Interviewer: The target is a bacterial D-alanine aminotransferase: MPTFYLNGDYVPREQALIPVEDRGFIFGDGIYEGVRAVEGQLYEWDLHAERMVRGLAGLRIKCGVAEVEELRGVCERLVRENGLEDAEAFLYLQVTRGAAPRTHYFPPASTKPTVFVSATRFVVPRAMRDNGCSAITHEDMRWSRCDWKTVNLLGSVLARESAQEVGAYEAILHRDGVVTEGAATNVLAVIDGVLRTHPLTPRILPGVTRIVVMSLVEELGIPCREIAFTLDELSRASEVFLCGSTTDVTPVVSIDGATVGSGAPGPVTTQLRTAFEARLYALASATR

The starting minibinder is: GKTPEELIEERAKAAQEAYEEFKEALKKGKPKAKKLGKKLEDAAEAYGVQAQNYPDVQDPLNQFFSDVKQLARKYGYKLKVN

The predicted pose of the binder on its target:
Amino acid sequence: MPTFYLNGDYVPREQALIPVEDRGFIFGDGIYEGVRAVEGQLYEWDLHAERMVRGLAGLRIKCGVAEVEELRGVCERLVRENGLEDAEAFLYLQVTRGAAPRTHYFPPASTKPTVFVSATRFVVPRAMRDNGCSAITHEDMRWSRCDWKTVNLLGSVLARESAQEVGAYEAILHRDGVVTEGAATNVLAVIDGVLRTHPLTPRILPGVTRIVVMSLVEELGIPCREIAFTLDELSRASEVFLCGSTTDVTPVVSIDGATVGSGAPGPVTTQLRTAFEARLYALASATR
Amino acid sequence: GKTPEELIEERAKAAQEAYEEFKEALKKGKPKAKKLGKKLEDAAEAYGVQAQNYPDVQDPLNQFFSDVKQLARKYGYKLKVN
């Protein structure tokens, strides 16, 4: 029986209930994070926490650096209580503005944020990493502040469902033919020998995995530009890959039924996947 | 098509069968252990990927992975399972 954290309490899943007037439920008025754990060690907690604080500040929710840092211990305890210390896990964290009578403006300052955290086993889909995945393209219907990781996710949900319907792993989103990111991932492509990805603007999430990948790109001397690319340029890419906290570095070998490059993971993608996995699994050997 | 619950049950059964075959091979001095170990790794992954987002099956899923790791440890065999 999974144990959840809700508002200071560790409770069985079936007892983790919120009031119907919670503004996360009514308005999507909240911020979330997803953090990978490897054998009890939280991967890049500081980057995730900093991003969570930025999103909470963007929404003006009264939950800051100290409150978010307290969730590190919550995540570690949930890994233990759910029996995941010798496994890989995914930690889901969410903070909403809390429960109050429904108004479009903010509730009284005394309203306490709702905080919940869960921990589940993450099973690495190695076959997909080794062979690559398929994706579709889809119009980006999300709002204007995708750099805040809000629970306002209906645009991503609809796009990811469209991918699922045709057996694709992800939907690569675009606004007026310019690729932004995946529904739940960032997108990178090798076009004319240069690795390209959308620049950090409000149109995309500043992914923690993307940050790590970009540091590896620099370390390995891979030619790279943070410049958006069109659907036409995507169709000519020799390699495409996705990155995210549970996607790691995943090659894309087919888009809308058309083969990418050779139809197998390419050399740049493979080099970055290998380097990324070396950093991720160094946590398992960390004995501090 | 099959429901998610039917797929999870199917994958759990295949994973359990691969576990038993691998366990028997290890008891018999390993003539097929490498092949059956790979089969178990693949079946465990398929089960886990299918089941990991369904809360009602987390306890049996976690128990299965624990059993696999314990078996591998008992016989000093390295398996690639999470």

Designer: Every structure here, and every gain or loss in binding, is a computed prediction that no measurement has confirmed.

Interviewer: The first trial is E45Y+Q52R+Q58N. What do the original residues touch?

Designer: The binder's Glu45, in helix 2, rests against target Pro125 and Arg126 and hydrogen-bonds to the backbone of Arg126 and Ala127. Its Gln52 bonds to target Val123's backbone, while its Gln58 grazes target Pro2 and Arg121. The variant comes out far behind in the prediction, with no reliable placement. Lost backbone bonds could be responsible, but no single substitution can be blamed.

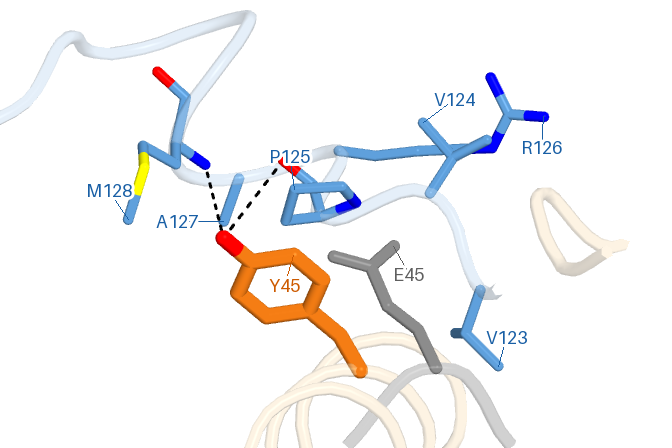
E45Y beside target Pro125, Arg126 and Ala127, with the old side chain gray, the new one orange and target residues blue. Throughout, dashed lines are the polar contacts of just the one model drawn; the discussion ignores those that don't recur across predictions.

Interviewer: What about L61A, in helix 3?

Designer: The binder's Leu61 lies against target Arg121. Alanine underperforms in silico, and the complex has no dependable arrangement. Arginine has a long, nonpolar stem, which leucine can probably cover better than a lone methyl group can.

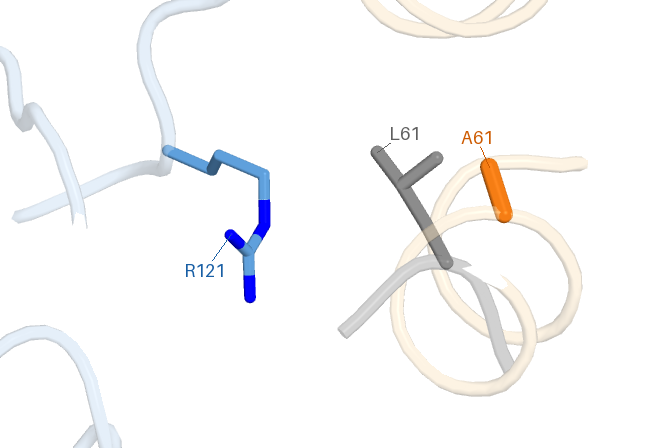
L61A next to target Arg121.

Interviewer: And P55F?

Designer: Pro55, in the binder's loop between helices 2 and 3, touches target Arg13. The modelled interaction gets stronger. Phenylalanine keeps that contact and also reaches target Pro2, Phe4, Ser118 and Thr120. Its broad ring seems to cover a partly hydrophobic patch that proline is too compact to span. Phe55 joins the working design.

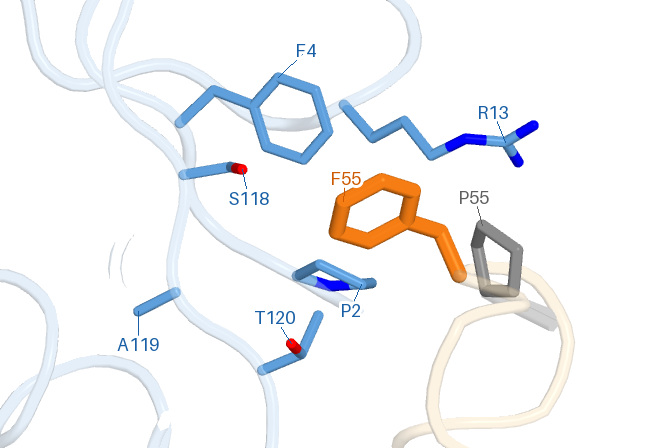
P55F among target Pro2, Phe4, Arg13, Ser118 and Thr120.

Interviewer: How does D59S fare?

Designer: The binder's Asp59, in helix 3, hydrogen-bonds to the backbone of target Met1. Serine comes out behind in the prediction. That bond survives, though binder Gln58 loses its contact with target Pro2. Aspartate's charge or longer reach may help hold the start of the target chain, so Asp59 stays.

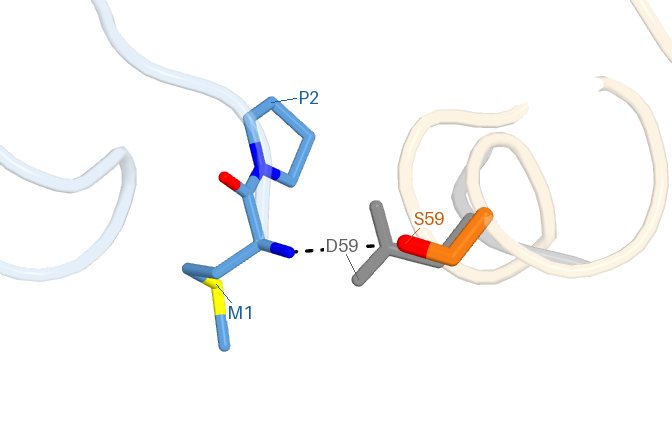
D59S with target Met1 and Pro2.

Interviewer: Next door is Q58L. What happens there?

Designer: The binder's Gln58 now sits against target Pro2 and Thr120. Leucine outperforms it in silico and is carried forward. It touches target Pro2 and Asn82, and binder Asn62 gains a hydrogen bond to the backbone of that same asparagine. A nonpolar side chain likely suits the proline ring, and may seat helix 3 better.

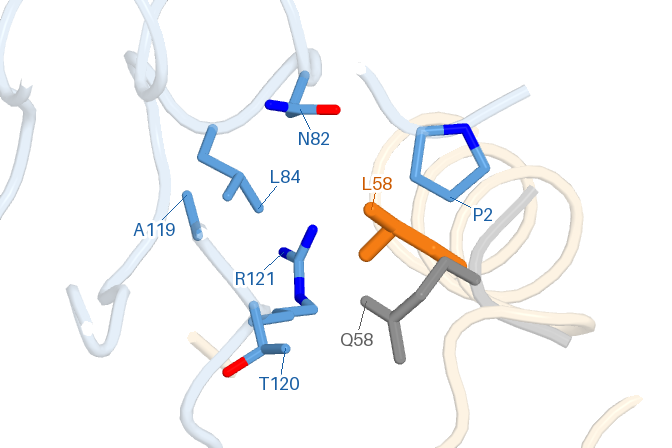
Q58L near target Pro2, Asn82 and Thr120.

Interviewer: Further along that helix, what does F65L do?

Designer: The binder's Phe65 covers target Arg121 and Val123. With leucine, the modelled interaction gets much weaker. Only the Arg121 contact remains at this position. Binder Gln52 picks up Val123, but Phe55 pulls away from target Pro2, Phe4 and Ser118. The ring apparently bridges its neighbours and steadies the whole binder, which a smaller hydrophobic group cannot do.

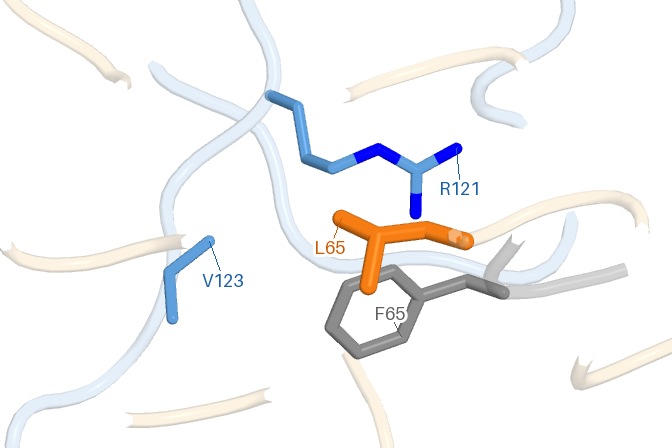
F65L beside target Arg121 and Val123.

Interviewer: What about V81T, in the binder's tail?

Designer: Val81 only brushes target Arg126. The prediction is essentially level, and the working design keeps valine. Threonine makes no lasting contact with the target, which suggests this side chain contributes little to the interface.

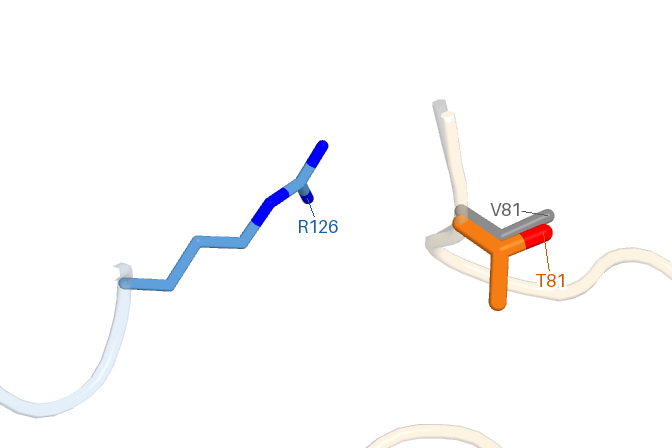
V81T near target Arg126.

Interviewer: How about L58M+K80R+V81A?

Designer: The binder's Leu58 touches target Pro2 and Asn82, its Lys80 makes a backbone hydrogen bond with target Arg126, and its Val81 skims that arginine. This combination underperforms badly in silico. Met58 keeps leucine's contacts and adds target Thr120, Ala81 has no stable partner, and Arg80 puts positive charge near Arg126.

Binder Lys69 gains a salt bridge to target Asp86, but hydrogen bonds vanish between binder Asn62 and target Asn82, and between the binder's own Asn82 and target Glu88. Repulsion and lost bonds are plausible causes, though the substitutions cannot be separated.

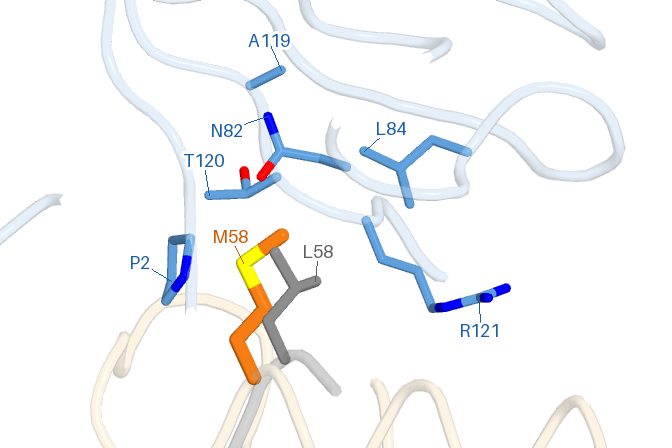
L58M near target Pro2, Asn82 and Thr120.

Interviewer: Back in the central loop, what does N53Y do?

Designer: The binder's Asn53 makes only glancing contact with target Thr120. Tyrosine comes out far behind in the prediction. It finds no consistent partner, and although binder Gln52 gains contact with target Val123, Phe55 loses target Pro2, Phe4 and Ser118. With these neighbours, the added bulk may distort the loop.

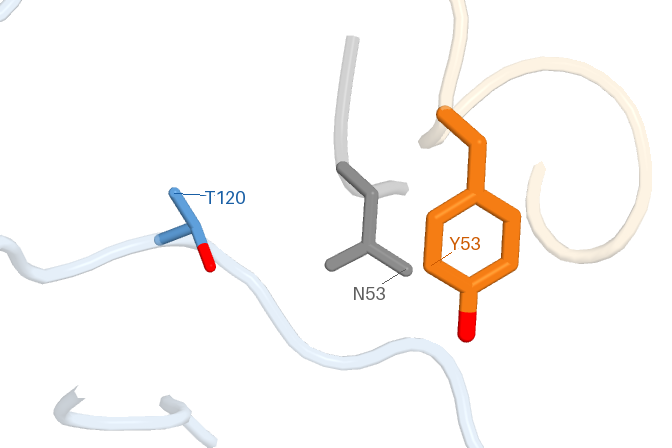
N53Y beside target Thr120.

Interviewer: And Q52F+N53Y+Y54N?

Designer: The binder's Gln52 leans on target Phe122 and bonds to Val123's backbone. Its Asn53 is close to target Thr120, and its Tyr54 has no regular contact. Together, the substitutions make the modelled interaction stronger, and all enter the working design.

Phe52 nestles among target Phe90, Thr120, Phe122 and Thr246, Tyr53 meets target Phe90 and Tyr92, and Asn54 stays off the surface. Binder Glu45 gains a salt bridge to target Arg126, while Leu58 lets go of target Asn82. Aromatic rings meeting an aromatic patch probably explain the gain. Since Tyr53 alone was harmful, its fit seems to depend on one or both neighbouring substitutions.

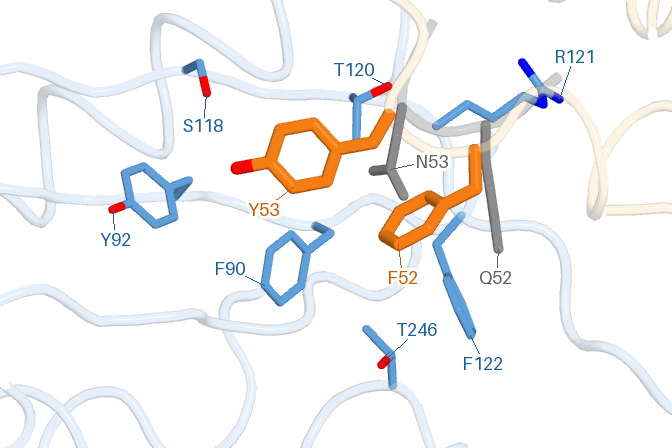
Q52F and N53Y with target Phe90, Tyr92, Thr120, Phe122 and Thr246.

Interviewer: What does K80Q change?

Designer: The binder's Lys80 has that backbone hydrogen bond with target Arg126. Glutamine leaves predicted binding about where it was, so lysine stays. Gln80 also bonds to Arg126, while binder Glu45 loses its salt bridge to it. The differences may offset each other, and a positive charge at position 80 appears unnecessary.

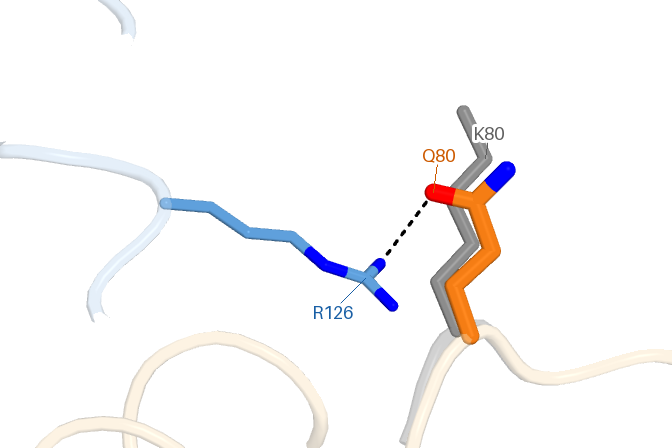
K80Q next to target Arg126.

Interviewer: How does E45Y do on its own?

Designer: The binder's Glu45 touches target Pro125 and Arg126, bonds to the backbone of Arg126 and Ala127, and pairs with the arginine's charge. The modelled interaction becomes far weaker. Tyrosine lies against target Val123 and Arg126 but makes none of those polar links. A carboxylate can accept bonds from neighbouring backbone NH groups while attracting arginine, and ring contact is apparently a poor replacement.

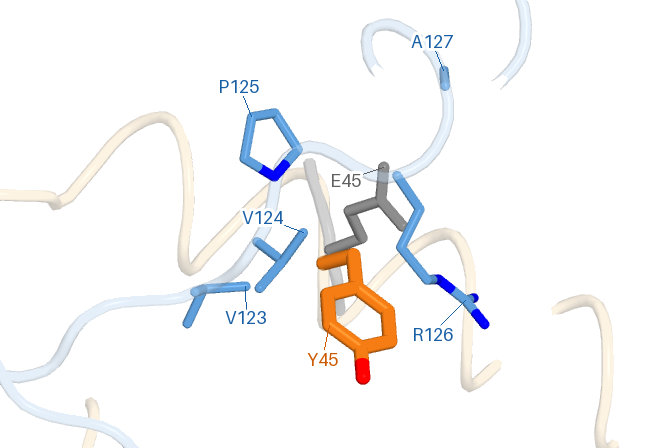
E45Y with target Val123, Pro125, Arg126 and Ala127.

Interviewer: What about F52Y+Y53W+D56W?

Designer: The binder's Phe52 sits among target Phe90, Thr120, Phe122 and Thr246, its Tyr53 touches target Phe90 and Tyr92, and its Asp56 forms a salt bridge with target Arg13. The variant underperforms by a wide margin in silico, and how it would dock is uncertain. Larger side chains may crowd the loop, and the salt bridge is no longer possible, but their separate effects are unknown.

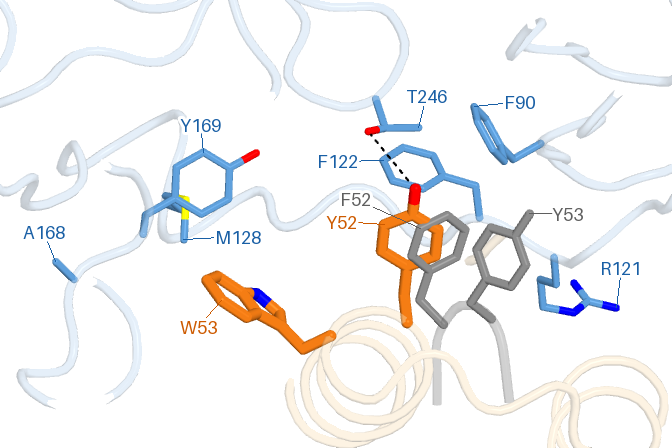
F52Y and Y53W near target Phe90, Phe122 and Thr246.

Interviewer: And G48R, in helix 2?

Designer: The binder's Gly48 just grazes target Val123. Arginine comes out far behind in the prediction, with no trustworthy binding position. Glycine probably lets the helix approach closely, whereas arginine needs room and brings positive charge toward a target stretch that already carries Arg121 and Arg126.

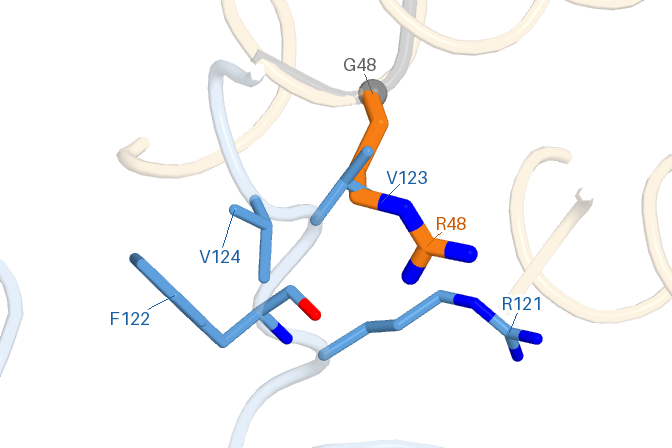
G48R laid onto the working design's pose, beside target Arg121, Phe122, Val123 and Val124.

Interviewer: What happens with E41W, earlier in that helix?

Designer: The binder's Glu41 is in marginal contact with target Arg126. Tryptophan underperforms in silico. It hardly engages the arginine either, and binder Lys80 loses its backbone hydrogen bond there. Removing a negative charge near Arg126 may matter, although such faint contacts explain little.

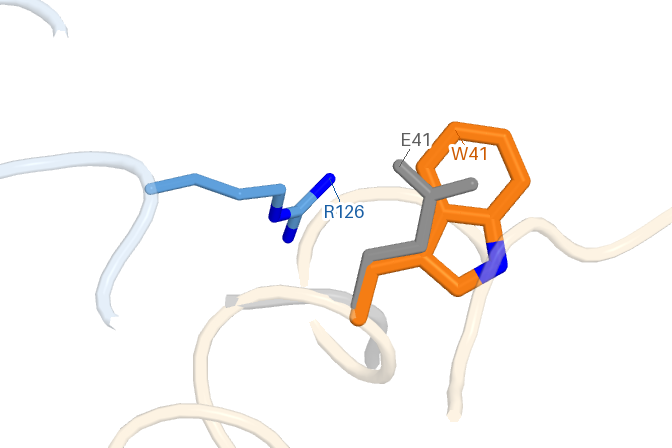
E41W near target Arg126.

Interviewer: And E45D+N62L+K69A?

Designer: The binder's Glu45 holds target Arg126 and Ala127. Its Asn62 hydrogen-bonds to target Arg121 and the backbone of target Asn82. Its Lys69 makes a backbone bond and a salt bridge with target Asp86, while sitting near the like charge of Arg121. The modelled interaction gets much weaker, and no convincing complex emerges. Aspartate may be too short, and leucine and alanine have no polar side-chain groups, but which loss matters most is unresolved.

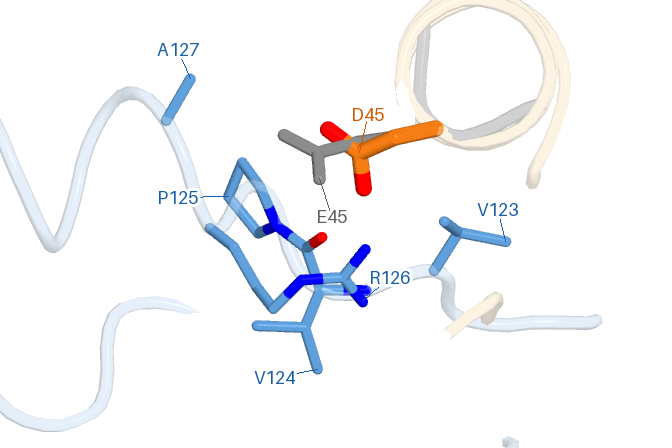
E45D laid onto the working design's pose, near target Pro125, Arg126 and Ala127.

Interviewer: Which design is the best overall?

Designer: The one carrying Q52F+N53Y+Y54N+P55F+Q58L. It comes out far ahead of the start in the prediction, with a confidently modelled interface. Its sequence is: GKTPEELIEERAKAAQEAYEEFKEALKKGKPKAKKLGKKLEDAAEAYGVQAFYNFDVLDPLNQFFSDVKQLARKYGYKLKVN

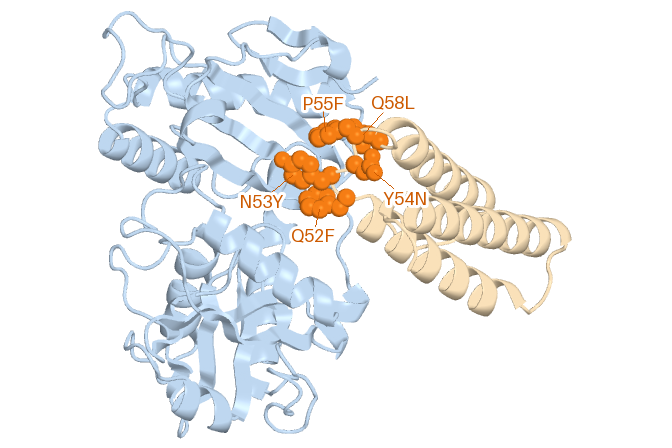
The final complex, with the target pale blue, the binder pale orange and side chains that differ from the start as orange spheres.

Interviewer: So what does this target want from a binder?

Designer: The predictions favor an aromatic loop with polar anchors around it. Binder Phe52 and Tyr53, introduced together with Asn54, cover the patch around target Phe90, Tyr92 and Phe122, while binder Phe55 covers target Pro2 and Phe4. Hydrophobic side chains also suit binder positions 49, 58, 61 and 65, against target Pro2, Arg121, Val123 and Pro125, with leucine favored at 58 and 61 and phenylalanine at 65.

Among the polar anchors, the predictions favor glutamate at binder position 45 for target Arg126 and the adjoining backbone, and aspartate at 59 for target Met1. Binder Asp56, Asn62 and Lys69 pair with target Arg13, Arg121 and Asp86 respectively, though none was varied alone. Binder positions 80 and 81 tolerate glutamine and threonine.

The predictions argue against shrinking binder Leu61 or Phe65, replacing Gly48 with a large charged residue, trading Glu41 or Glu45 for aromatics, or enlarging several residues of the filled loop at once. A new ring appears to help only where there is a surface to receive it and its neighbours let it settle there.